The target was a DUF402 domain-containing protein from Chloroflexota.

Target sequence: MITVVKQNPLGEAKVQYQGEIVERTSHKVIIQAYWSRTTKNLGYTSFEPGDRFIEYYYSNRWFNIFDIASTDGERKGWYCNIAEPAVIFDNRIEQVDLLLDVWVTPKGETLILDEDE

Starting nanobody, numbered sequentially along the chain: QVQLQESGGGLVQAGGSLRLSCAASERTIGKYAIGWFRQAPGREREFLAQISRSGRRAYYAESVKDRTTISRDNAKNTVYLEMNNLNADDTGIYFCAAYDPGWSPIWGDWAYWGQGTQVTVSS

Folding the sequences together gives this model.
């Protein structure tokens, strides 16, 4: 198990959860986690309890990637966060979200999120 | 913290329409993605619609999307909800809410809420 801590640009750390390590290399950690909160409807997708998240974190890249599928295995899409490089410890991942995100549908359509033009 | 104020509620005849307004303190509505919700007595609060900060993207609950429009005019500090063909099931308190701009959509939440405006649909 590894703990993920998400921070906003002001340094607030309100989001924390655990996942299972799938792969670890020198600059990358892939974890498997599940949506454990109540259903979140974003309009273009929703996240429901039990949805599977395969999360890619990098200590040398300015993004992370979530590969998201429903409980029956059907892919919902990819959620890509622009974020400071992850700080990766043995049992903890910390990352500052930079509030620019991209949603990619299973068909490859992209939506830039939090647009403020 | 932003303060939101709904207006435009009241008594509406069945089959009629409503147009609600949401305004933000200090004329800051344009800083927020805005959602509209409603709550009937004894029921859970229900999402109706949301609109991005620029107004270029809007999303609707499936149950109301055929008769509902959300729009915004940031120069007038206002987000609107229009709903047509009202019936008794549309009676409730309607709230606007602002999404937390300090968090991305996946991590944030509807952080700031208005006090609500009552809509009552009569036959």
């Amino acid at each position: 198990m590894i703990t993920v801590v998400k921070q906003n640009p002001l340094g607030e750390a309100k989001v924390q959860y655990q996942g299972e390590i799938v792969e670890r290399t020198s600059h990358k950690v892939i974890i498997q986690a599940y949506w454990s909160r109540t259903t979140k409807n974003l309009g273009y997708t929703s996240f429901e309890p039990g949805d599977r998240f395969i999360e890619y974190y990098y200590s040398n890249r300015w993004f992370n990637i979530f590969d998201i599928a429903s409980t029956d295995g059907e892919r919902k899409g990819w959620y890509c966060n622009i974020a400071e490089p992850a700080v990766i410890f043995d049992n903890r991942i910390e990352q500052v979200d930079l509030l620019l995100d991209v949603w990619v549908t299973p068909k490859g359509e992209t939506l830039i999120l939090d647009e403020d033009e | 913290q932003v303060q939101l104020q709904e207006s435009g509620g009241g008594l509406v005849q069945a089959g009629g329409s409503l147009r609600l307004s949401c305004a933000a303190s200090e004329r800051t509505i344009g800083k927020y993605a805005i959602g509209w919700f409603r709550q009937a007595p004894g029921r859970e609060r229900e999402f109706l619609a949301q609109i991005s900060r620029s107004g270029r993207r809007a999303y609707y609950a499936e149950s109301v999307k055929d008769r509902t429009t959300i729009s915004r005019d940031n120069a007038k500090n206002t987000v609107y909800l229009e709903m047509n063909n009202l019936n008794a099931d549309d009676t409730g308190i309607y709230f606007c809410a602002a999404y937390d701009p300090g968090w991305s959509p996946i991590w944030g939440d509807w952080a700031y809420w208005g006090q609500g405006t009552q809509v009552t649909v009569s036959s």

All structures and binding effects described here were computed, not measured.

The first mutant carried p.Arg57Lys in the binder's CDR2, where arginine formed a salt bridge with target Glu115. Predicted binding was reduced. The complex could not be modelled reliably, so it was unclear why keeping the positive charge was insufficient. The starting nanobody remained the parent sequence, the best design so far and the basis for each comparison.

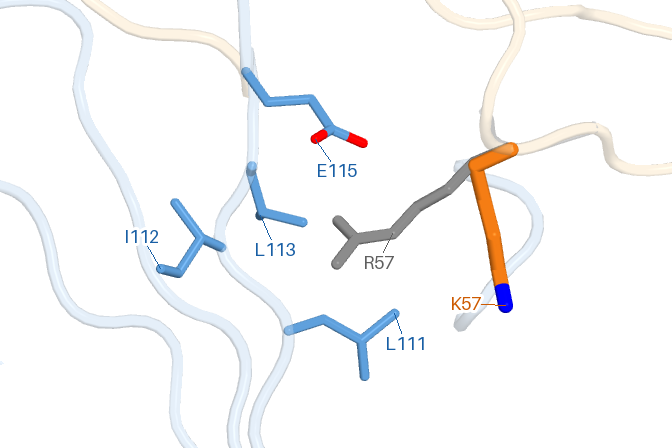
The p.Arg57Lys mutation overlaid on the parent pose, with the old side chain gray, the new one orange and target residues, including Glu115, blue. Here and below, any dashes link polar atoms that lie close in one sampled model; only those that persist from model to model count as bonds in the text.

The next mutant combined p.Arg53His in CDR2 with p.Asp100Trp and p.Asp109Glu in CDR3. Arg53 had formed a salt bridge with target Asp116, Asp100 had no stable partner, and Asp109 grazed target Lys40. Predicted binding was greatly reduced, and no dependable pose emerged. Mostly neutral histidine would probably weaken the salt bridge, although the mutations were not separated.

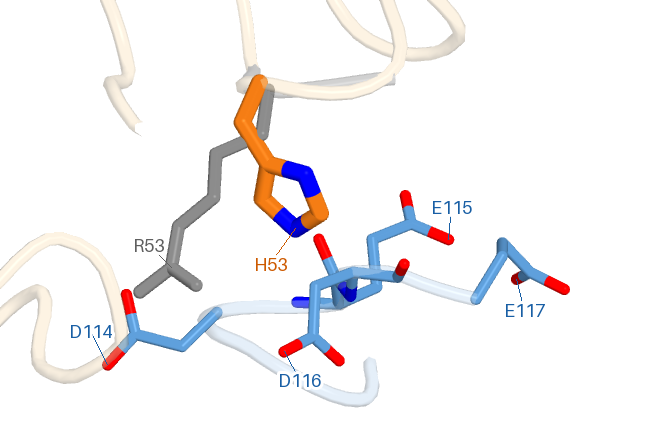
The p.Arg53His mutation overlaid on the parent pose, near target Asp114 to Glu117.

In CDR2, p.Tyr59Glu replaced a ring that rested against target Tyr44. This sharply reduced predicted binding. The new contacts were uncertain, but a carboxylate was probably a poor substitute for aromatic packing.

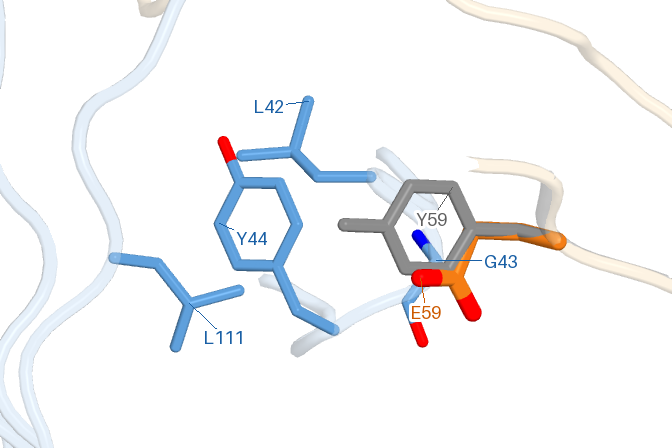
The p.Tyr59Glu mutation overlaid on the parent pose, beside target Tyr44 and Leu111.

The mutation p.Gly102Asn added a side chain where CDR3 lightly brushed target Asn8, Pro9 and Leu99. Predicted binding improved, and this mutant became the parent sequence. Asn102 made a backbone hydrogen bond to target Asn8 and packed against Leu10, plausibly seating the loop better. Elsewhere, binder Ser104 gained a hydrogen bond to target Asp101 and binder Ile106 reached target Trp35, while binder Arg56 lost its salt bridge to target Glu117.

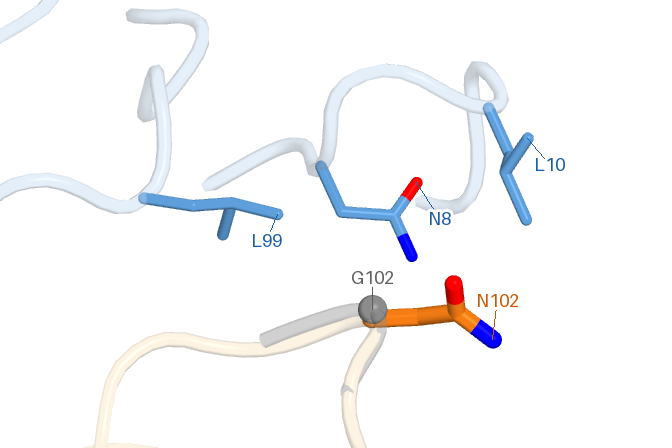
The p.Gly102Asn site with target Asn8, Leu10 and Leu99.

Next, p.Ala33Pro in CDR1 was combined with p.Ser52Ile and p.Arg57Lys in CDR2. Ala33 had no persistent contact, Ser52 skimmed target Asp116, and Arg57 now lay against target Leu111. The combination improved predicted binding, and all three mutations were carried forward. Lys57 packed against target Glu115, formed a salt bridge with it and hydrogen-bonded to the backbone of target Ile112. Binder framework residue Phe47 settled onto target Asn41, Leu42 and Gly43. Neither Pro33 nor Ile52 steadily engaged the target, but they may have reshaped the loops, since Lys57 alone had been unfavorable in the starting nanobody.

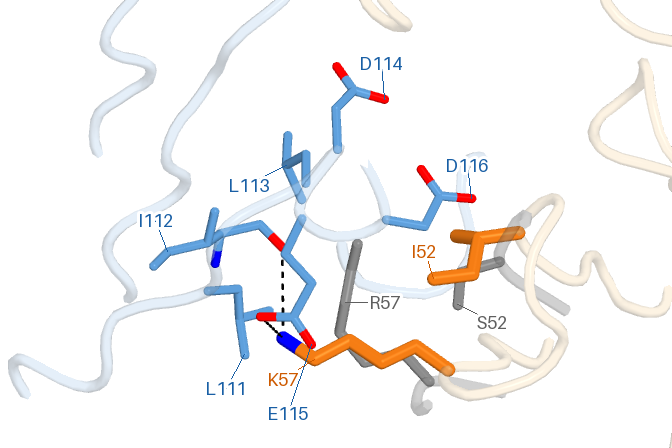
The p.Arg57Lys and p.Ser52Ile sites along target Leu111 to Asp116.

Another mutant paired p.Gln50Glu in CDR2 with p.Pro105Tyr in CDR3. Gln50 had hydrogen-bonded to the backbone of target Leu42, while Pro105 packed against that leucine and made a backbone hydrogen bond to target Lys40. Predicted binding was strongly reduced. Tyr105 kept the backbone bond and met target Asp114, but Glu50 disengaged and binder Phe47 lost its packing. Glutamate's inability to donate a side-chain hydrogen bond, or tyrosine's bulk, could have been responsible.

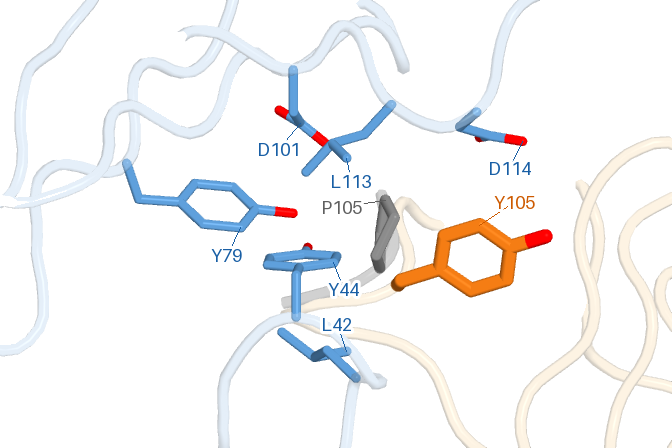
The p.Pro105Tyr site with target Leu42, Tyr44 and Asp114.

The mutations p.Ile52Ser, p.Pro105Arg and p.Gly108Ser were introduced together. Ile52 lacked a steady partner, whereas the backbones of Pro105 and Gly108 both bonded to target Lys40. A large reduction in predicted binding followed. Both bonds survived, but Arg105 brought a positive charge close to that lysine, a likely source of repulsion. Target Asp116 also exchanged its salt bridge with binder Arg53 for contacts with binder Ser52, Ser54 and Arg56, so no single cause was established.

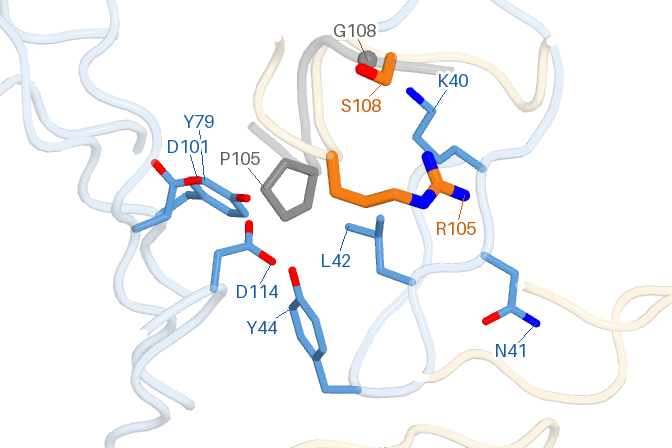
The p.Pro105Arg and p.Gly108Ser sites with target Lys40, Leu42 and Tyr79.

The following mutant carried p.Arg53Thr, p.Tyr99Glu and p.Ser104Gln. The original residues had supplied, respectively, a salt bridge to target Asp116 and hydrogen bonds to target Lys40 and Asp97. Predicted binding was greatly reduced, and the binder could not be placed with confidence. Removing a positive charge and adding a negative one probably suited this acidic surface poorly.

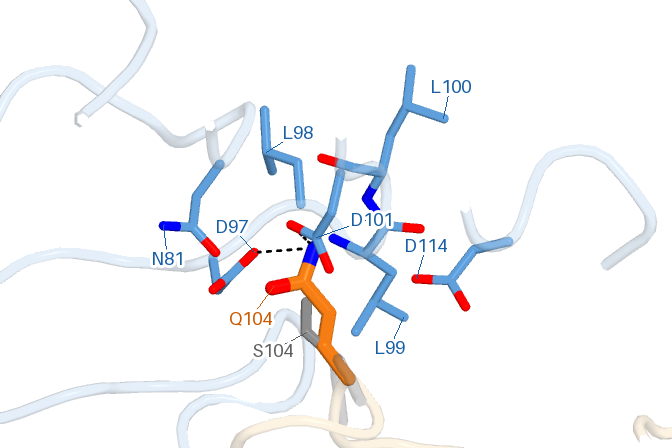
The p.Ser104Gln site with target Asn81, Asp97 and Asp101.

The pair p.Ser54Asn and p.Trp107Gln altered a CDR2 serine that grazed target Asp116 and a CDR3 tryptophan lying against target Lys6, Val15, Tyr17 and Phe66. Together they markedly reduced predicted binding. Asn54 stayed peripheral, while Gln107 no longer reached the two aromatic residues, and binder Lys57 and Trp103 also lost contacts. Removal of the broad indole ring was the likelier cause, though it was not isolated.

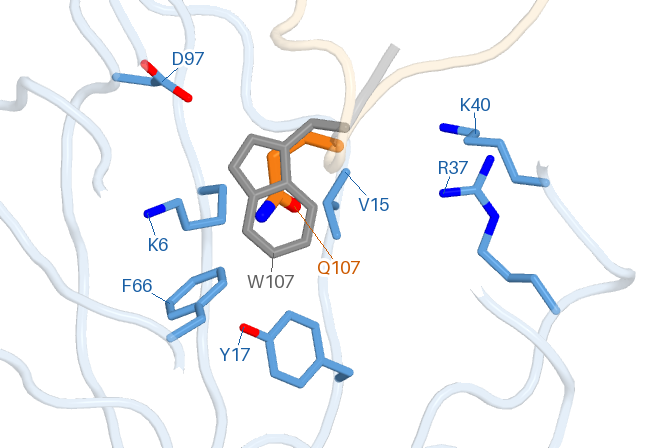
The p.Trp107Gln site with target Lys6, Val15, Tyr17 and Phe66.

On its own, p.Ser104Asn changed the CDR3 residue that hydrogen-bonded to target Asp97. Predicted binding was severely reduced. Asn104 instead bonded to target Asn81 and packed against Asp101, suggesting that a small hydroxyl fitted among the target's aspartates better than a larger amide.

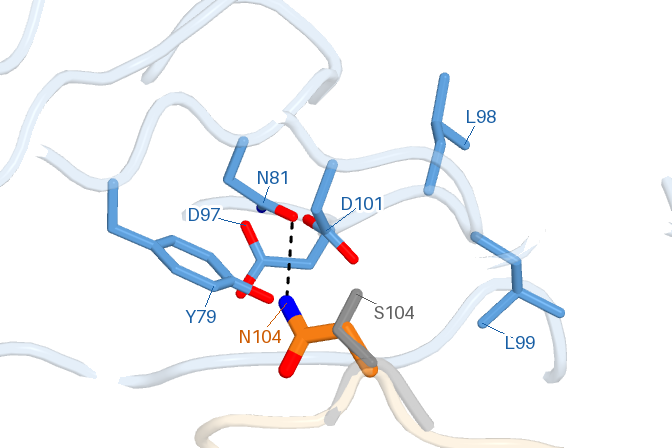
The p.Ser104Asn site with target Asn81, Asp97 and Asp101.

With p.Pro101Val, valine replaced a CDR3 proline in marginal contact with target Leu99. The result was greatly reduced predicted binding, without a trustworthy model of the complex. So faint a contact did not explain the loss.

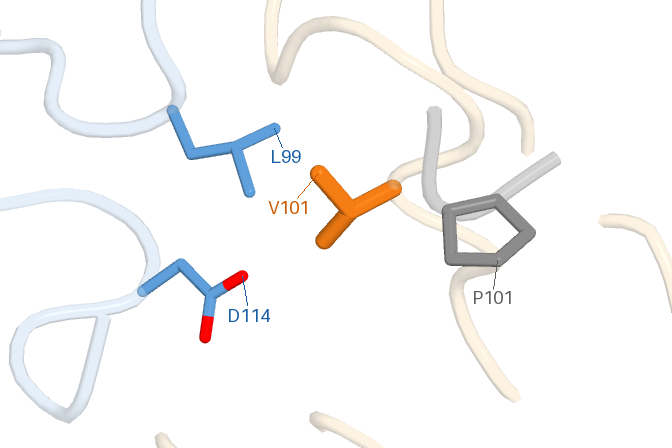
The p.Pro101Val site with target Leu99 and Asp114.

A further mutant combined p.Ser104Thr and p.Ile106Val. Ser104 had bonded to target Asp97, while Ile106 nestled against target Phe47, Phe66 and Tyr79 and made backbone hydrogen bonds to target Lys40 and Tyr79. Predicted binding was sharply reduced. Thr104 packed against target Leu99 and Asp101 without the Asp97 bond, and Val106 lost both the Phe66 contact and the Tyr79 bond. Either the added methyl group at 104 or the missing one at 106 may have disturbed a close fit.

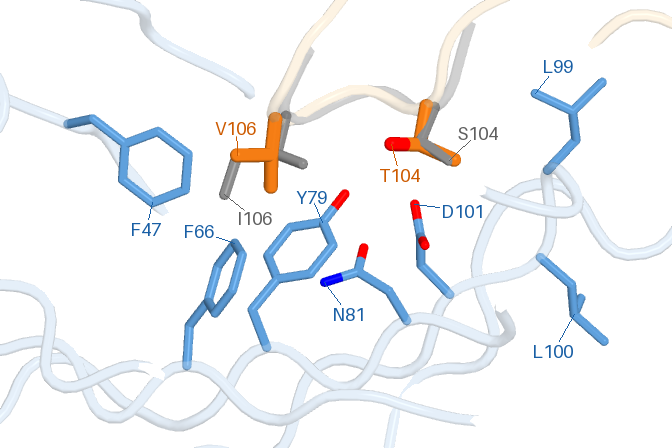
The p.Ile106Val and p.Ser104Thr sites with target Phe47, Phe66, Tyr79 and Asp101.

The mutations p.Tyr99Arg and p.Gly108Ala changed CDR3 residues that each hydrogen-bonded to target Lys40, the glycine through its backbone. Predicted binding improved, and both entered the parent sequence. Arg99 formed a salt bridge with target Glu115, Ala108 preserved the backbone bond, and binder Ile106 regained target Trp35. Better charge pairing plausibly contributed, even though binder Asp100 now approached the like-charged target Glu12, but neither mutation was tested alone.

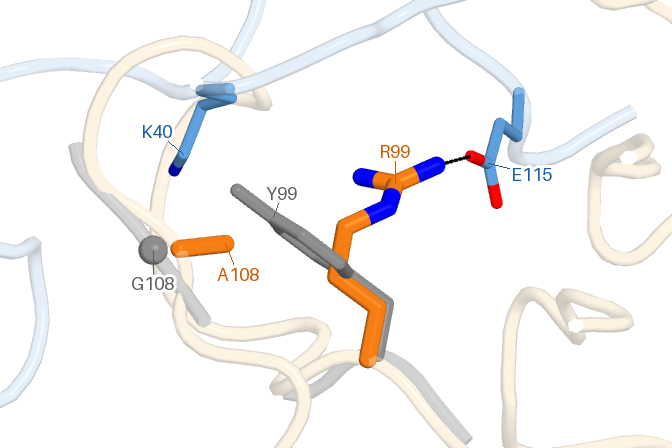
The p.Gly108Ala and p.Tyr99Arg sites with target Lys40 and Glu115.

CDR3 then received p.Asn102Phe, p.Ile106Tyr and p.Ala108Val. Asn102 had contacted target Asn8 and Leu10, Ile106 sat among target Trp35, Phe47, Phe53, Phe66 and Tyr79, and Ala108 bonded to target Lys40. This set strongly reduced predicted binding and left the pose unresolved. All three replacements were larger, so crowding was a reasonable explanation.

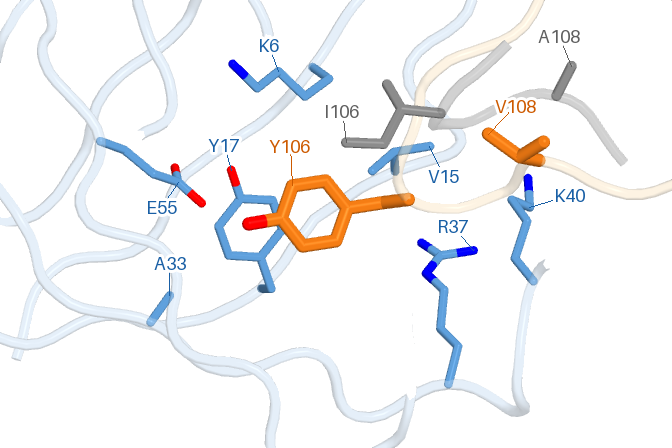
The p.Ile106Tyr and p.Ala108Val mutations overlaid on the parent pose, near target Tyr17, Arg37 and Lys40.

The single mutation p.Ala108Pro again altered a residue whose backbone bonded to target Lys40. Predicted binding was greatly reduced. No reliable pose was obtained, but proline lacks an amide hydrogen and restricts backbone geometry, and either feature could have disrupted that bond.

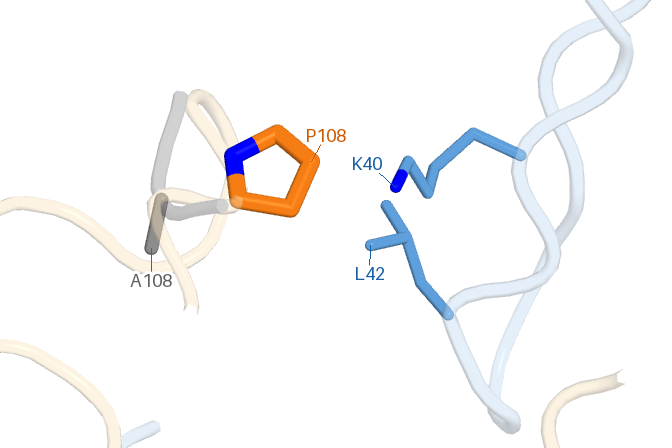
The p.Ala108Pro site with target Lys40 and Leu42.

The mutation p.Pro101Val was then made in the parent sequence containing Arg99 and Ala108, where Pro101 still only brushed target Leu99. Predicted binding was essentially unchanged, and proline was retained. Val101 made the same faint contact, binder Trp107 reached target Trp35, and binder Asp100 was no longer close to target Glu12. The contrast with the earlier valine mutant suggested that tolerance depended on the surrounding loop.

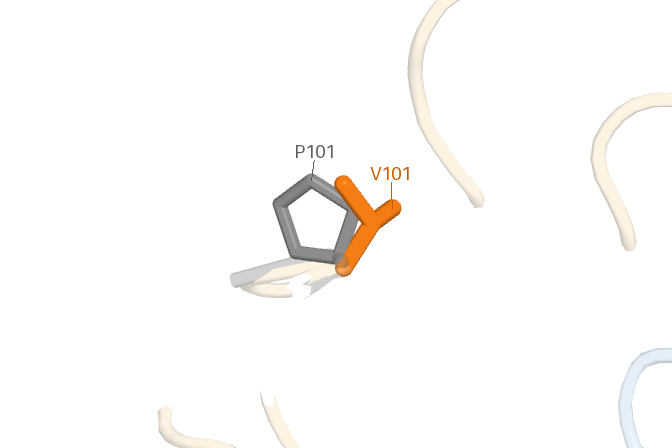
The p.Pro101Val site, with no target residue near enough to be drawn.

The pair p.Lys57Arg and p.Asn102Gly restored two starting residues. Lys57 had bonded to the backbone of target Ile112, and Asn102 had engaged target Asn8 and Leu10. Predicted binding was reduced. Arg57 only skimmed target Ile112 and Glu115, while Gly102 kept the backbone bond to Asn8 but lost the Leu10 packing. Either lost contact could have accounted for the decline.

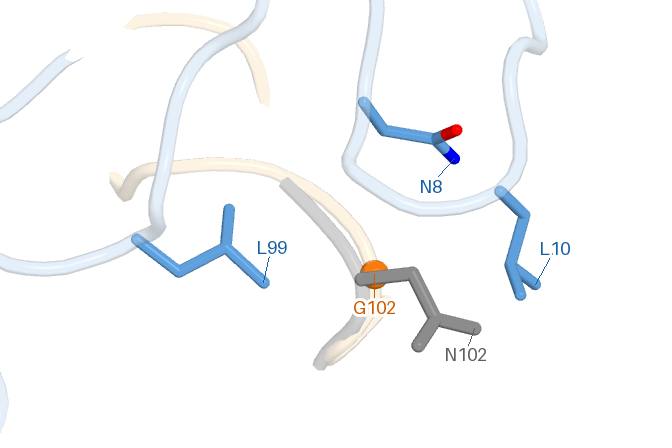
The p.Asn102Gly site with target Asn8, Leu10 and Leu99.

The best design overall carried p.Ala33Pro, p.Ser52Ile, p.Arg57Lys, p.Tyr99Arg, p.Gly102Asn and p.Gly108Ala. Its predicted binding was greatly improved over the starting nanobody, and its interface was modelled with confidence.

Final sequence: QVQLQESGGGLVQAGGSLRLSCAASERTIGKYPIGWFRQAPGREREFLAQIIRSGRKAYYAESVKDRTTISRDNAKNTVYLEMNNLNADDTGIYFCAARDPNWSPIWADWAYWGQGTQVTVSS

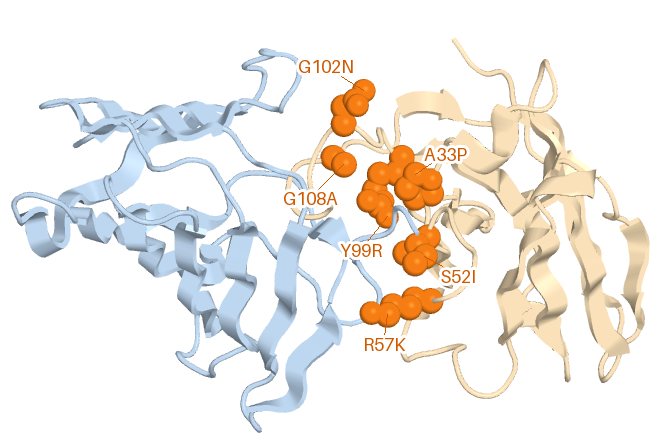
The final complex, with the target pale blue, the binder pale orange and side chains that differ from the start as orange spheres.

The predictions favored an interface centered on CDR3, with binder Ile106 in the target's aromatic cluster and binder Trp103 and Trp107 covering the surface around target Lys6 and Val15. They also favored a small hydroxyl at 104 beside target Asp97 and Asp101, asparagine at 102 against target Leu10, and proline at 105 with a small residue at 108, both offering backbone bonds to target Lys40. Around this core, basic binder residues at 53, 57 and 99 complemented the acidic target stretch from Ile112 to Glu117, while binder Phe47, Gln50 and aromatic Tyr59 lay along target Asn41 to Tyr44. The clearest changes to avoid were glutamate at 59, asparagine at 104 and proline at 108. Combined mutants also argued, less directly, against losing Arg53 or Trp107, enlarging residue 105, or resizing Ile106.